# Reading an antibody interface on a bacterial nucleotidyl transferase domain protein

The surface covered by this antibody was built from a helix near the target's N-terminus, the end of a later helix, and neighboring loops. It mixed hydrophobic side chains with long charged or polar ones and exposed backbone. The target was a bacterial polymerase nucleotidyl transferase domain-containing protein, and the binder was an Fv, a pair of heavy and light variable domains.

Target sequence: MADDAVIKRLKAMNHQLNKDFGVSKIGIFGSYARGNYDKDSDLDVLIEFDRPVNLFEFSRLKTFLTNQLGIQVDLVTPGALKPLIKDKILKSVSYI

Starting Fv: VH: QVQLQESGPGLVKPSQTLSLTCTVSAYSDTGFTFWNWIRQHPGKGLEWIGYITLSGNTVYNPSLKSRVTISRDTSKNQFSLKLSSVTAADTAVYYCARSDVLGLLESWGQGTTLTVSS VL: DIQMTQSPSSLSASVGDRVTITCRASQNVNKLLAWYQQKPGKVPKPLIYSDGSLQSGVPSRFSGSGSGTDFTLTISSLQPEDVATYFCHQTYSTSTTFGAGTKLELK

Backbone model:
């Protein structure tokens, strides 16, 4: 239910996320994706880019999504995931 | 279900700072809620002023950004608007409202009229 | 800022008429547009979610359509209690904006 609204918001931003931030793929995982979240939980977001981005641009994207969704966003790239955890996360991701 | 109530002075002199408070009741904290201020000028449309999130992040209307502060007191279930250096152009009915992540302003306070007059 | 152009600015219609109010965005807002009703002396209330679905308790004679830049609110058969000002509202950008409103009156 809350999942539906967040997904709808992110889908509506797909073009802007690609154009302004270089996002090629975006998904939600972790406690929110399982419906097991509370007000203090971060939203776990998996991001892939279609061009190089620096740390400033990455931080801008994090702030943008946090403002758009009204909850603190934790951005992760597939390359930043530890190998053991990576497989579990990729199996549970809800891609937009 | 959620109820919002604005409070404030009603009358403010030019160049002073407007200060309004919104008290929130019957509310469940899910983390996807935005606390907004909106105003409606006499005989005119609606203008969004800004919002504050549960985590304390603020976003302001660019046309007002230099004069606006929105803050939150979680212990009292309140959030506040400060608008500095007011002029007659700031005379309006001020509403607080709750919105969801899609931006729908689902619950509104009853509004409070603020008049800027010398 | 995304400018919202709402038309007509005012409108008179008879009970039973089909009423159409339009809203045009200066740039693509996808489906993130909402409609509000403000009866005289009252606060605005939401009619239609940004995805076009009706708010709970809104009569089925109200419908919304559109995507991108052009949006329409339709009242299929006007009732006396529908006398109000109607606002569109884009929520696509973080700086959300409203149309100027359409004042609807009975003939």
């Amino acid at each position: 239910m809350a999942d539906d609204a967040v997904i709808k918001r992110l889908k509506a931003m797909n073009h802007q996320l690609n154009k302004d931030f270089g996002v090629s793929k975006i998904g939600i995982f972790g406690s929110y994706a399982r419906g097991n979240y509370d007000k203090d939980s971060d939203l776990d977001v998996l991001i892939e880019f279609d061009r190089p981005v620096n740390l400033f641009e990455f931080s801008r994207l994090k702030t943008f999504l946090t403002n758009q969704l009204g909850i603190q966003v934790d951005l992760v790239t597939p390359g930043a995931l530890k190998p053991l955890i990576k497989d579990k996360i990729l199996k549970s991701v809800s891609y937009i | 279900q959620v109820q919002l109530q604005e409070s404030g002075p009603g009358l403010v002199k030019p160049s002073q700072t407007l200060s309004l408070t919104c008290t929130v009741s019957a509310y469940s904290d899910t983390g996807f809620t935005f606390w907004n201020w909106i105003r409606q000028h006499p005989g005119k449309g609606l203008e969004w002023i800004g919002y504050i999130t549960l985590s304390g992040n603020t976003v302001y209307n660019p046309s007002l950004k230099s004069r606006v502060t929105i803050s939150r007191d979680t212990s009292k279930n309140q959030f506040s608007l400060k608008l500095s250096s007011v002029t007659a152009a700031d005379t309006a009915v001020y509403y607080c409202a709750r919105s969801d992540v899609l931006g729908l302003l689902e619950s509104w306070g009853q509004g409070t009229t603020l008049t800027v007059s010398s | 800022d995304i400018q919202m152009t709402q038309s007509p600015s005012s409108l008179s219609a008879s009970v039973g008429d089909r009423v159409t109010i339009t809203c045009r965005a200066s740039q693509n807002v996808n489906k993130l547009l909402a409609w509000y009703q403000q009866k005289p002396g009252k606060v605005p209330k939401p009619l239609i979610y940004s995805d076009g679905s009706l708010q709970s308790g809104v009569p089925s004679r109200f419908s919304g359509s559109g995507s991108g830049t052009d949006f329409t609110l339709t009242i299929s058969s006007l009732q006396p209690e529908d006398v109000a000002t109607y606002f569109c509202h884009q929520t696509y950008s973080t700086s959300t904006t409203f149309g100027a409103g359409t004042k609807l009156e009975l003939k």

All structures and effects on binding described here came from computation, and none was checked by experiment. Antibody residues carry H: or L: for the heavy or light chain and are numbered sequentially along each chain, while target residues have no prefix. Each mutant was compared with the parent, meaning the best design up to that point.

In the starting model, CDR-H3 and the light chain met the early helix around A5, K8, R9 and A12. CDR-H1 and CDR-H2 covered the stretch from N67 to I71, with CDR-H1 also reaching V6, Y32, Y37 and K39.

## H:Y51->T/H:V101->Y

This pair of replacements was predicted to be damaging. In the parent, H:Y51 in CDR-H2 hydrogen-bonded to the backbone of N67, while H:V101 in CDR-H3 nestled against A5, V6, R9 and L69. The mutant could not be placed reliably on the target, leaving its new contacts unknown.

Threonine has a hydroxyl but lacks tyrosine's reach, and a tyrosine may have been too large for the valine's site. Either could have caused the decline, and the parent was kept.

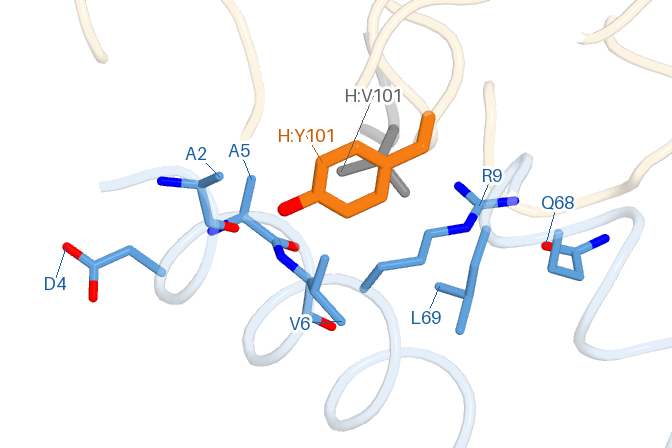
H:V101->Y is overlaid on the parent's pose near A5, V6, R9 and L69, with the old side chain in gray, the new one in orange and target residues in blue. These views use one predicted model apiece and draw its polar contacts as dashes; a bond that most other predictions lack is treated as absent in the text.

## H:V101->W/L:T94->Y

The mutant came out behind in the prediction and was set aside. H:V101 had sat between the early helix and L69, and L:T94 in CDR-L3 had rested on Q68. With large aromatics at both positions, no dependable binding arrangement emerged.

Both tyrosine and tryptophan at H:101 had now appeared in weaker predictions, consistent with limited room there. Each came with a second replacement, however, so crowding remained an inference.

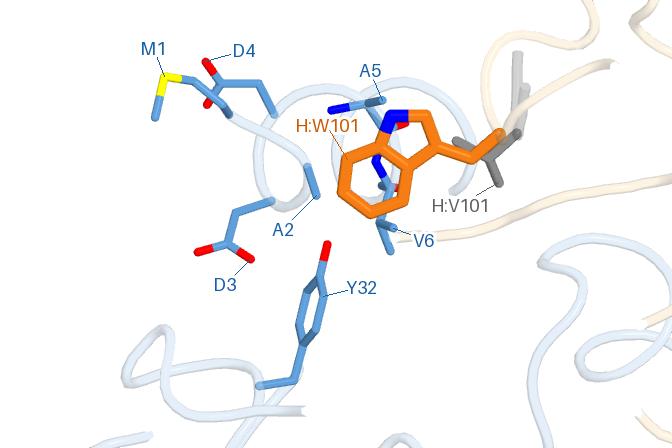
H:V101->W is superimposed on the parent's pose beside the target's N-terminal residues, including A5 and V6, and Y32.

## L:G52->S

Serine at this CDR-L2 position was predicted to be advantageous. Neither the glycine nor the serine touched the target consistently, so contacts did not explain the gain. Serine allows fewer backbone conformations and might have steadied the loop carrying L:D51, which formed a salt bridge with K8 in the starting model. This mutant became the parent.

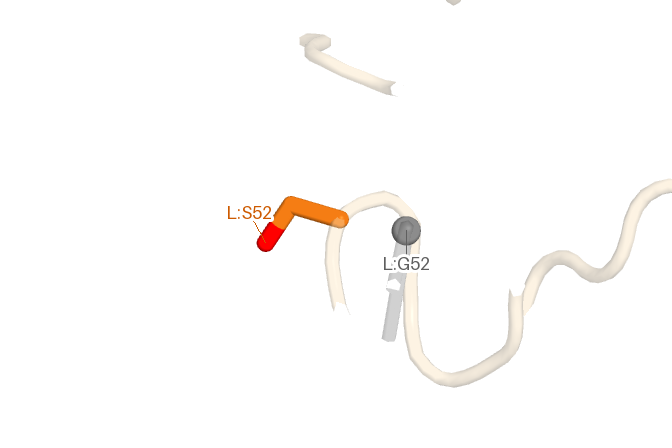
L:G52->S is shown with no target residue near enough to draw.

## H:T30->Q/L:N30->Y

Together these replacements were predicted to be severely damaging. H:T30 in CDR-H1 had only grazed Y37 and K39, whereas L:N30 in CDR-L1 had leaned on A12 and hydrogen-bonded to its backbone. The mutant's position on the target was uncertain.

A short amide suits a close approach to backbone, and tyrosine would struggle to make the same bond from the same place. The longer glutamine could also have interfered, so the blame could not be assigned. Neither replacement was kept.

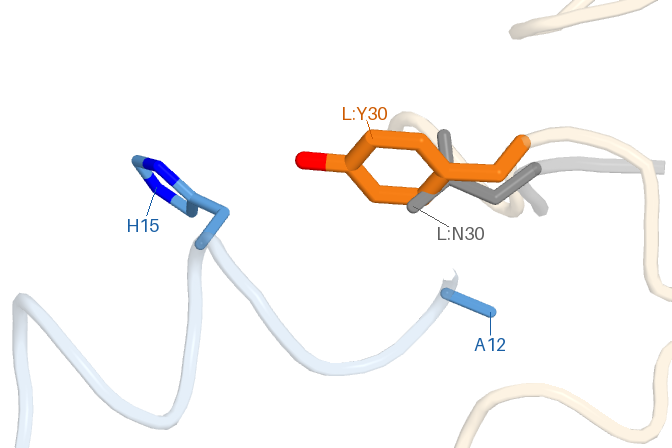
L:N30->Y appears next to target residues A12 and H15.

## H:L102->M

This single replacement fell far behind in the prediction. H:L102 in CDR-H3 had lain against A5, K8 and R9, and the methionine mutant gave no trustworthy complex.

Lysine and arginine have hydrocarbon stems beneath their charged tips, which can cradle a nonpolar side chain. Leucine's branched shape probably fitted this surface better than the slimmer, more flexible methionine. Similar hydrophobicity was apparently not enough, and leucine stayed.

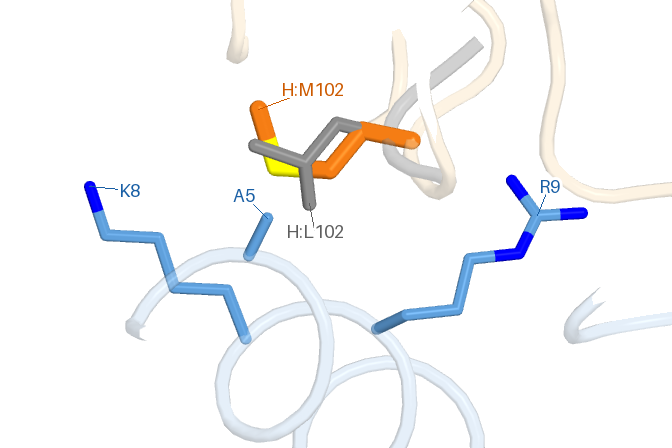
H:L102->M is drawn with A5, K8 and R9 of the target.

## H:D29->V/H:F34->Y

The prediction put this CDR-H1 double mutant far behind the parent. H:D29 had packed against K39 and formed a salt bridge with it, while H:F34 had covered Q68, L69 and G70. The mutant's contacts could not be read with confidence.

Valine removed the negative charge, and tyrosine added a hydroxyl to a ring that may have had no room or partner for one. The two effects could not be separated, and both replacements were dropped.

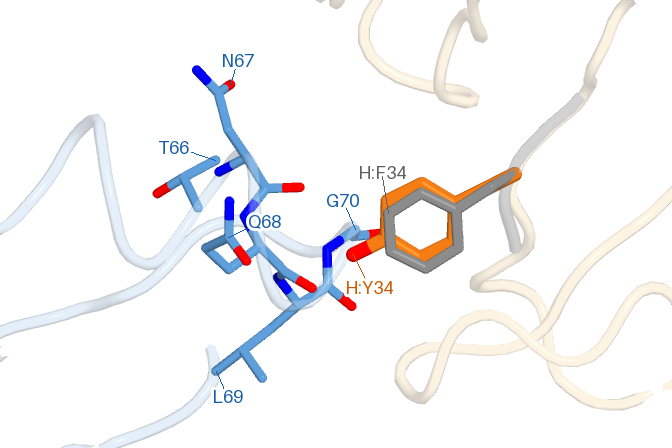
H:F34->Y is laid onto the parent's pose alongside the target stretch from T66 to G70.

## H:D29->G

On its own, glycine here was predicted to be damaging. It removed the side chain that paired with K39, and the modeled complex became uncertain. The lost salt bridge was one possible cause, but glycine could equally have made CDR-H1 too flexible. The parent retained its aspartate.

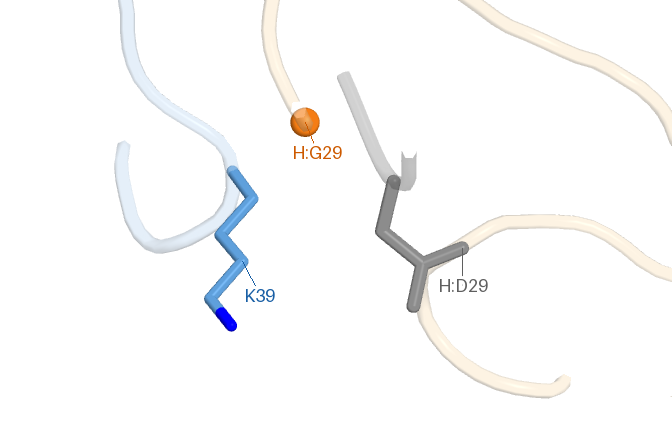
H:D29->G is shown beside target K39.

## H:F32->G

Removing this CDR-H1 ring was predicted to be highly damaging. H:F32 had packed among V6, Y32, Y37 and I71, and its backbone had hydrogen-bonded to that of G70. The glycine mutant found no convincing placement.

The phenylalanine brought a broad nonpolar surface to a cluster of aromatic and aliphatic residues from distant parts of the target sequence. Glycine offered nothing to fill that space, which probably explained the large loss. The parent was unchanged.

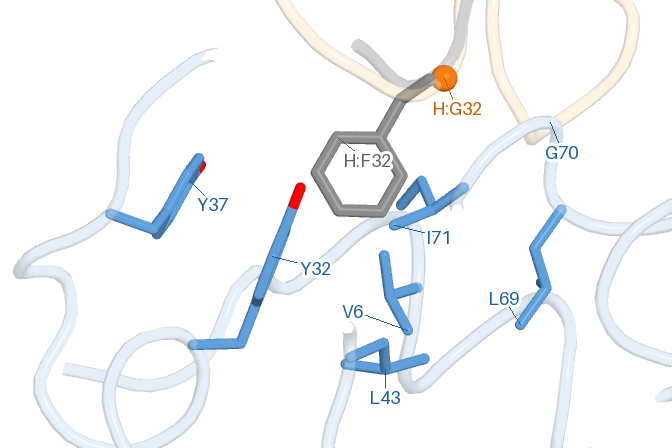
H:F32->G is shown among V6, Y32, Y37, L43, G70 and I71.

## L:Y92->F/L:T94->L

These CDR-L3 replacements came out ahead in the prediction. L:Y92 had hydrogen-bonded to R9 through its backbone, and L:F92 preserved that bond, which needed no side-chain hydroxyl. L:T94 had hydrogen-bonded to Q68 in this parent, whereas L:L94 packed against both N67 and Q68.

Leucine's wider contact along the end of the helix may have outweighed the lost polar bond, although the phenylalanine could also have contributed. Both were carried into the new parent.

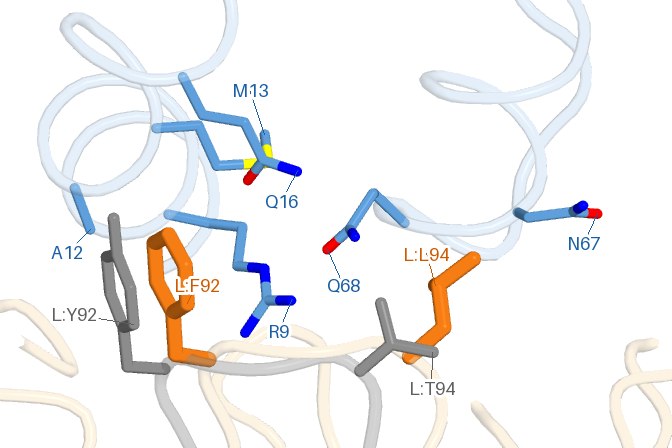
L:Y92->F/L:T94->L is drawn with R9, A12, M13, Q16, N67 and Q68.

## H:S55->T

Threonine was predicted to be tolerated, with essentially no change. H:S55 in CDR-H2 had made no persistent contact, and H:T55 merely brushed T66 and Q72. An extra methyl group at the rim probably buried too little surface to matter. The parent kept serine.

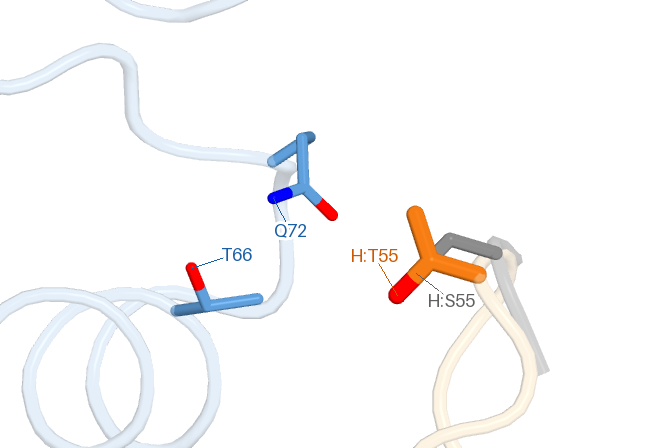
H:S55->T appears near target residues T66 and Q72.

## H:F32->G

In the parent carrying the revised CDR-L3, this replacement came out far behind in the prediction. H:G32 still made the backbone hydrogen bond to G70, but the ring's packing against V6, Y32, Y37 and I71 vanished. Other contacts went too: H:T53 with G70, H:L54 with K39, and L:L94 with N67.

The backbone bond was thus insufficient by itself. The scattered losses suggested that the ring also helped seat neighboring loops, and phenylalanine was retained.

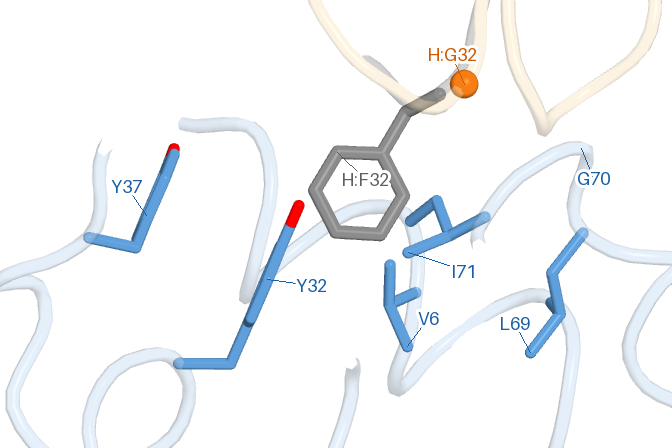
H:F32->G is drawn with V6, Y32, Y37, L69, G70 and I71.

## H:T53->I

This CDR-H2 replacement was predicted to be strongly advantageous. H:T53 had packed against G70, and H:I53 kept that contact while extending to T66. Elsewhere, H:T30 gained packing against K39, and the backbone of H:V101 formed a hydrogen bond to R9.

Isoleucine shares threonine's branching next to the backbone but is longer and wholly nonpolar. It probably covered the surface around G70 more completely, and the distant gains hinted at a better seating of the whole Fv. It became part of the parent.

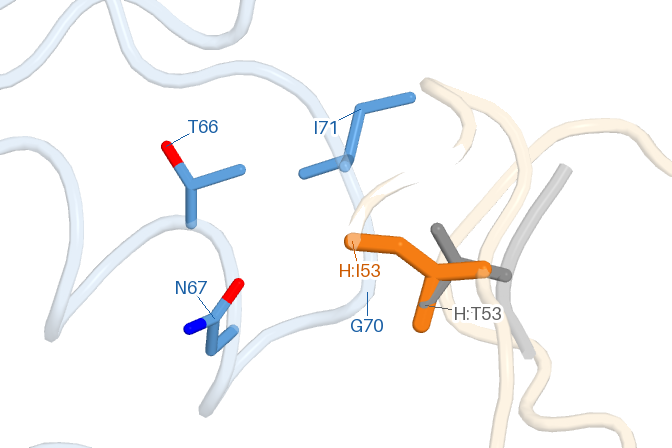
H:T53->I is shown against T66, N67, G70 and I71.

## H:D29->F

Phenylalanine here was predicted to be tolerated, leaving the mutant about level with the parent. By this stage H:D29 only skimmed K39, and H:F29 made similarly faint contact with D40.

The charge was therefore dispensable in this parent. The earlier glycine result might have reflected loop flexibility, or a salt bridge that mattered more at the time. With no clear gain, aspartate stayed.

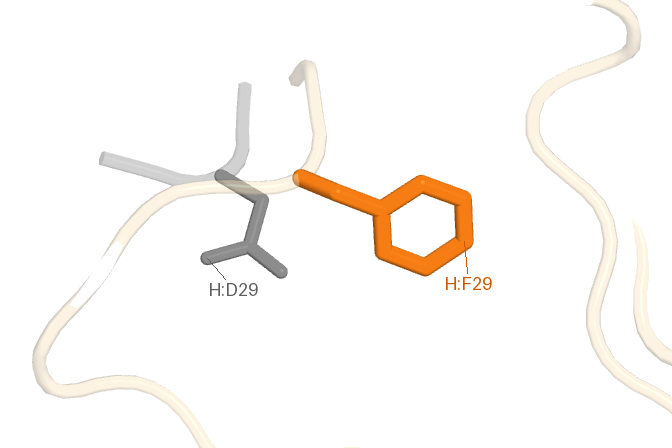
H:D29->F is shown without target residues, as none lies close enough to draw.

## H:I53->F/H:G103->A

The prediction placed this mutant far behind. H:I53 had packed against T66 and G70, while H:G103 in CDR-H3 had lain just within reach of R9. No reliable arrangement was obtained after the replacements.

A rigid ring may have overfilled the site that suited isoleucine. Alternatively, alanine's methyl group may have crowded R9 or disturbed a loop shape that required glycine. Neither was tested alone, and neither was adopted.

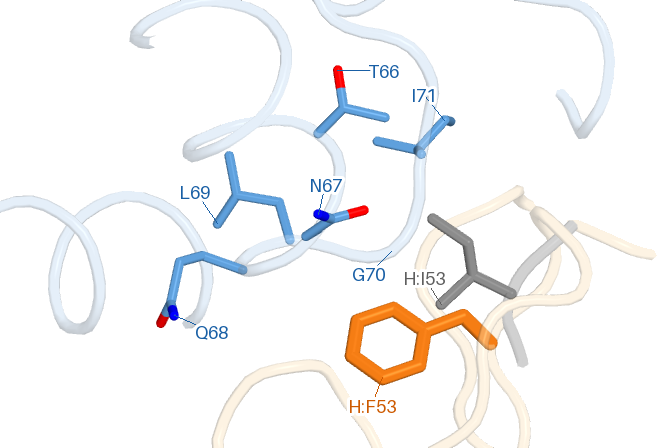
H:I53->F appears beside the target stretch from T66 to I71.

## H:F34->I

Isoleucine at this position was predicted to be very damaging. H:F34 had spanned Q68, L69 and G70, but H:I34 reached only G70. H:F32 also lost its packing against L43 and its backbone bond to G70, and H:T30 lost contact with K39.

The flat ring probably both covered the helix end and supported the rest of CDR-H1, which a smaller branched side chain could not do. The parent was kept.

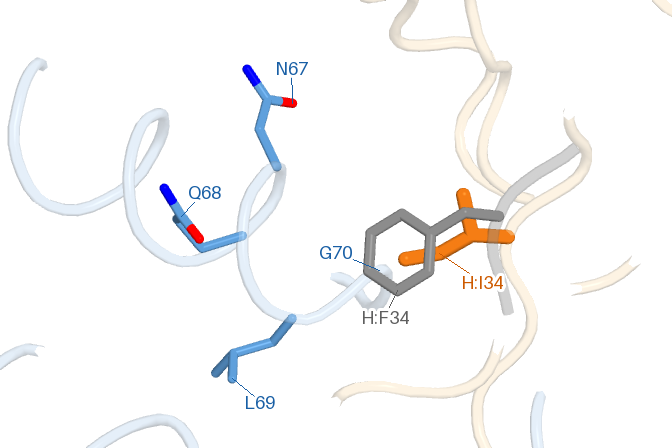
H:F34->I is drawn with N67, Q68, L69 and G70.

## The resulting design

The best design combined H:T53->I with L:G52->S/L:Y92->F/L:T94->L. It came out far ahead of the starting Fv in the prediction, with a confidently modeled interface. In that model, L:F92 also packed against M13 and Q16, and L:L94 reached F64.

Final Fv: VH: QVQLQESGPGLVKPSQTLSLTCTVSAYSDTGFTFWNWIRQHPGKGLEWIGYIILSGNTVYNPSLKSRVTISRDTSKNQFSLKLSSVTAADTAVYYCARSDVLGLLESWGQGTTLTVSS VL: DIQMTQSPSSLSASVGDRVTITCRASQNVNKLLAWYQQKPGKVPKPLIYSDSSLQSGVPSRFSGSGSGTDFTLTISSLQPEDVATYFCHQTFSLSTTFGAGTKLELK

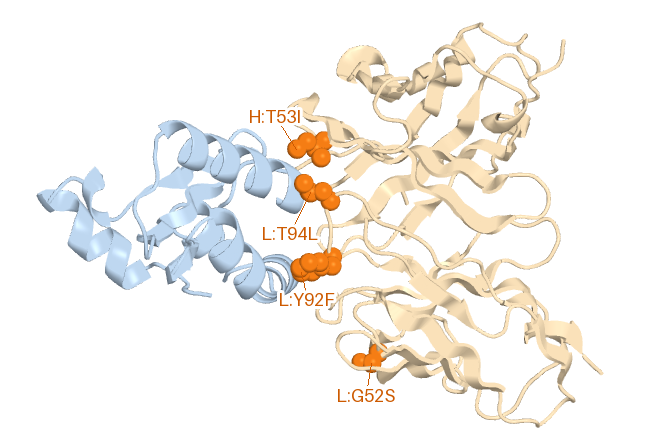
The whole final complex shows the target in pale blue, the binder in pale orange and the side chains that differ from the start as orange spheres.

## What this target wants from a binder

The predictions favored phenylalanine at H:32, filling the cluster of V6, Y32, Y37, L43 and I71, and at H:34, lying across Q68 to G70. They favored branched aliphatic side chains nearby: isoleucine at H:53 against T66 and G70, and leucine at H:102 against A5, K8 and R9. Valine at H:101 and the L:F92/L:L94 pair also belonged to the preferred design, though their individual contributions were not isolated.

Polar contacts in that model largely involved backbone. H:V101, L:T91 and L:F92 offered theirs to R9, while H:Y51 and L:N30 reached the backbones of N67 and A12. Serine was preferred to glycine at L:52 without steady target contact, and the rim positions H:29 and H:55 accepted some variation without gain.

The clearest changes to avoid, according to the predictions, were removing the rings at H:32 or H:34 and exchanging H:L102 for methionine. Glycine at H:29 was also disfavored, as were, less certainly, bulky aromatics at H:53, H:101, L:30 and L:94. Overall, the models favored nonpolar side chains closely matched in size and shape to each site.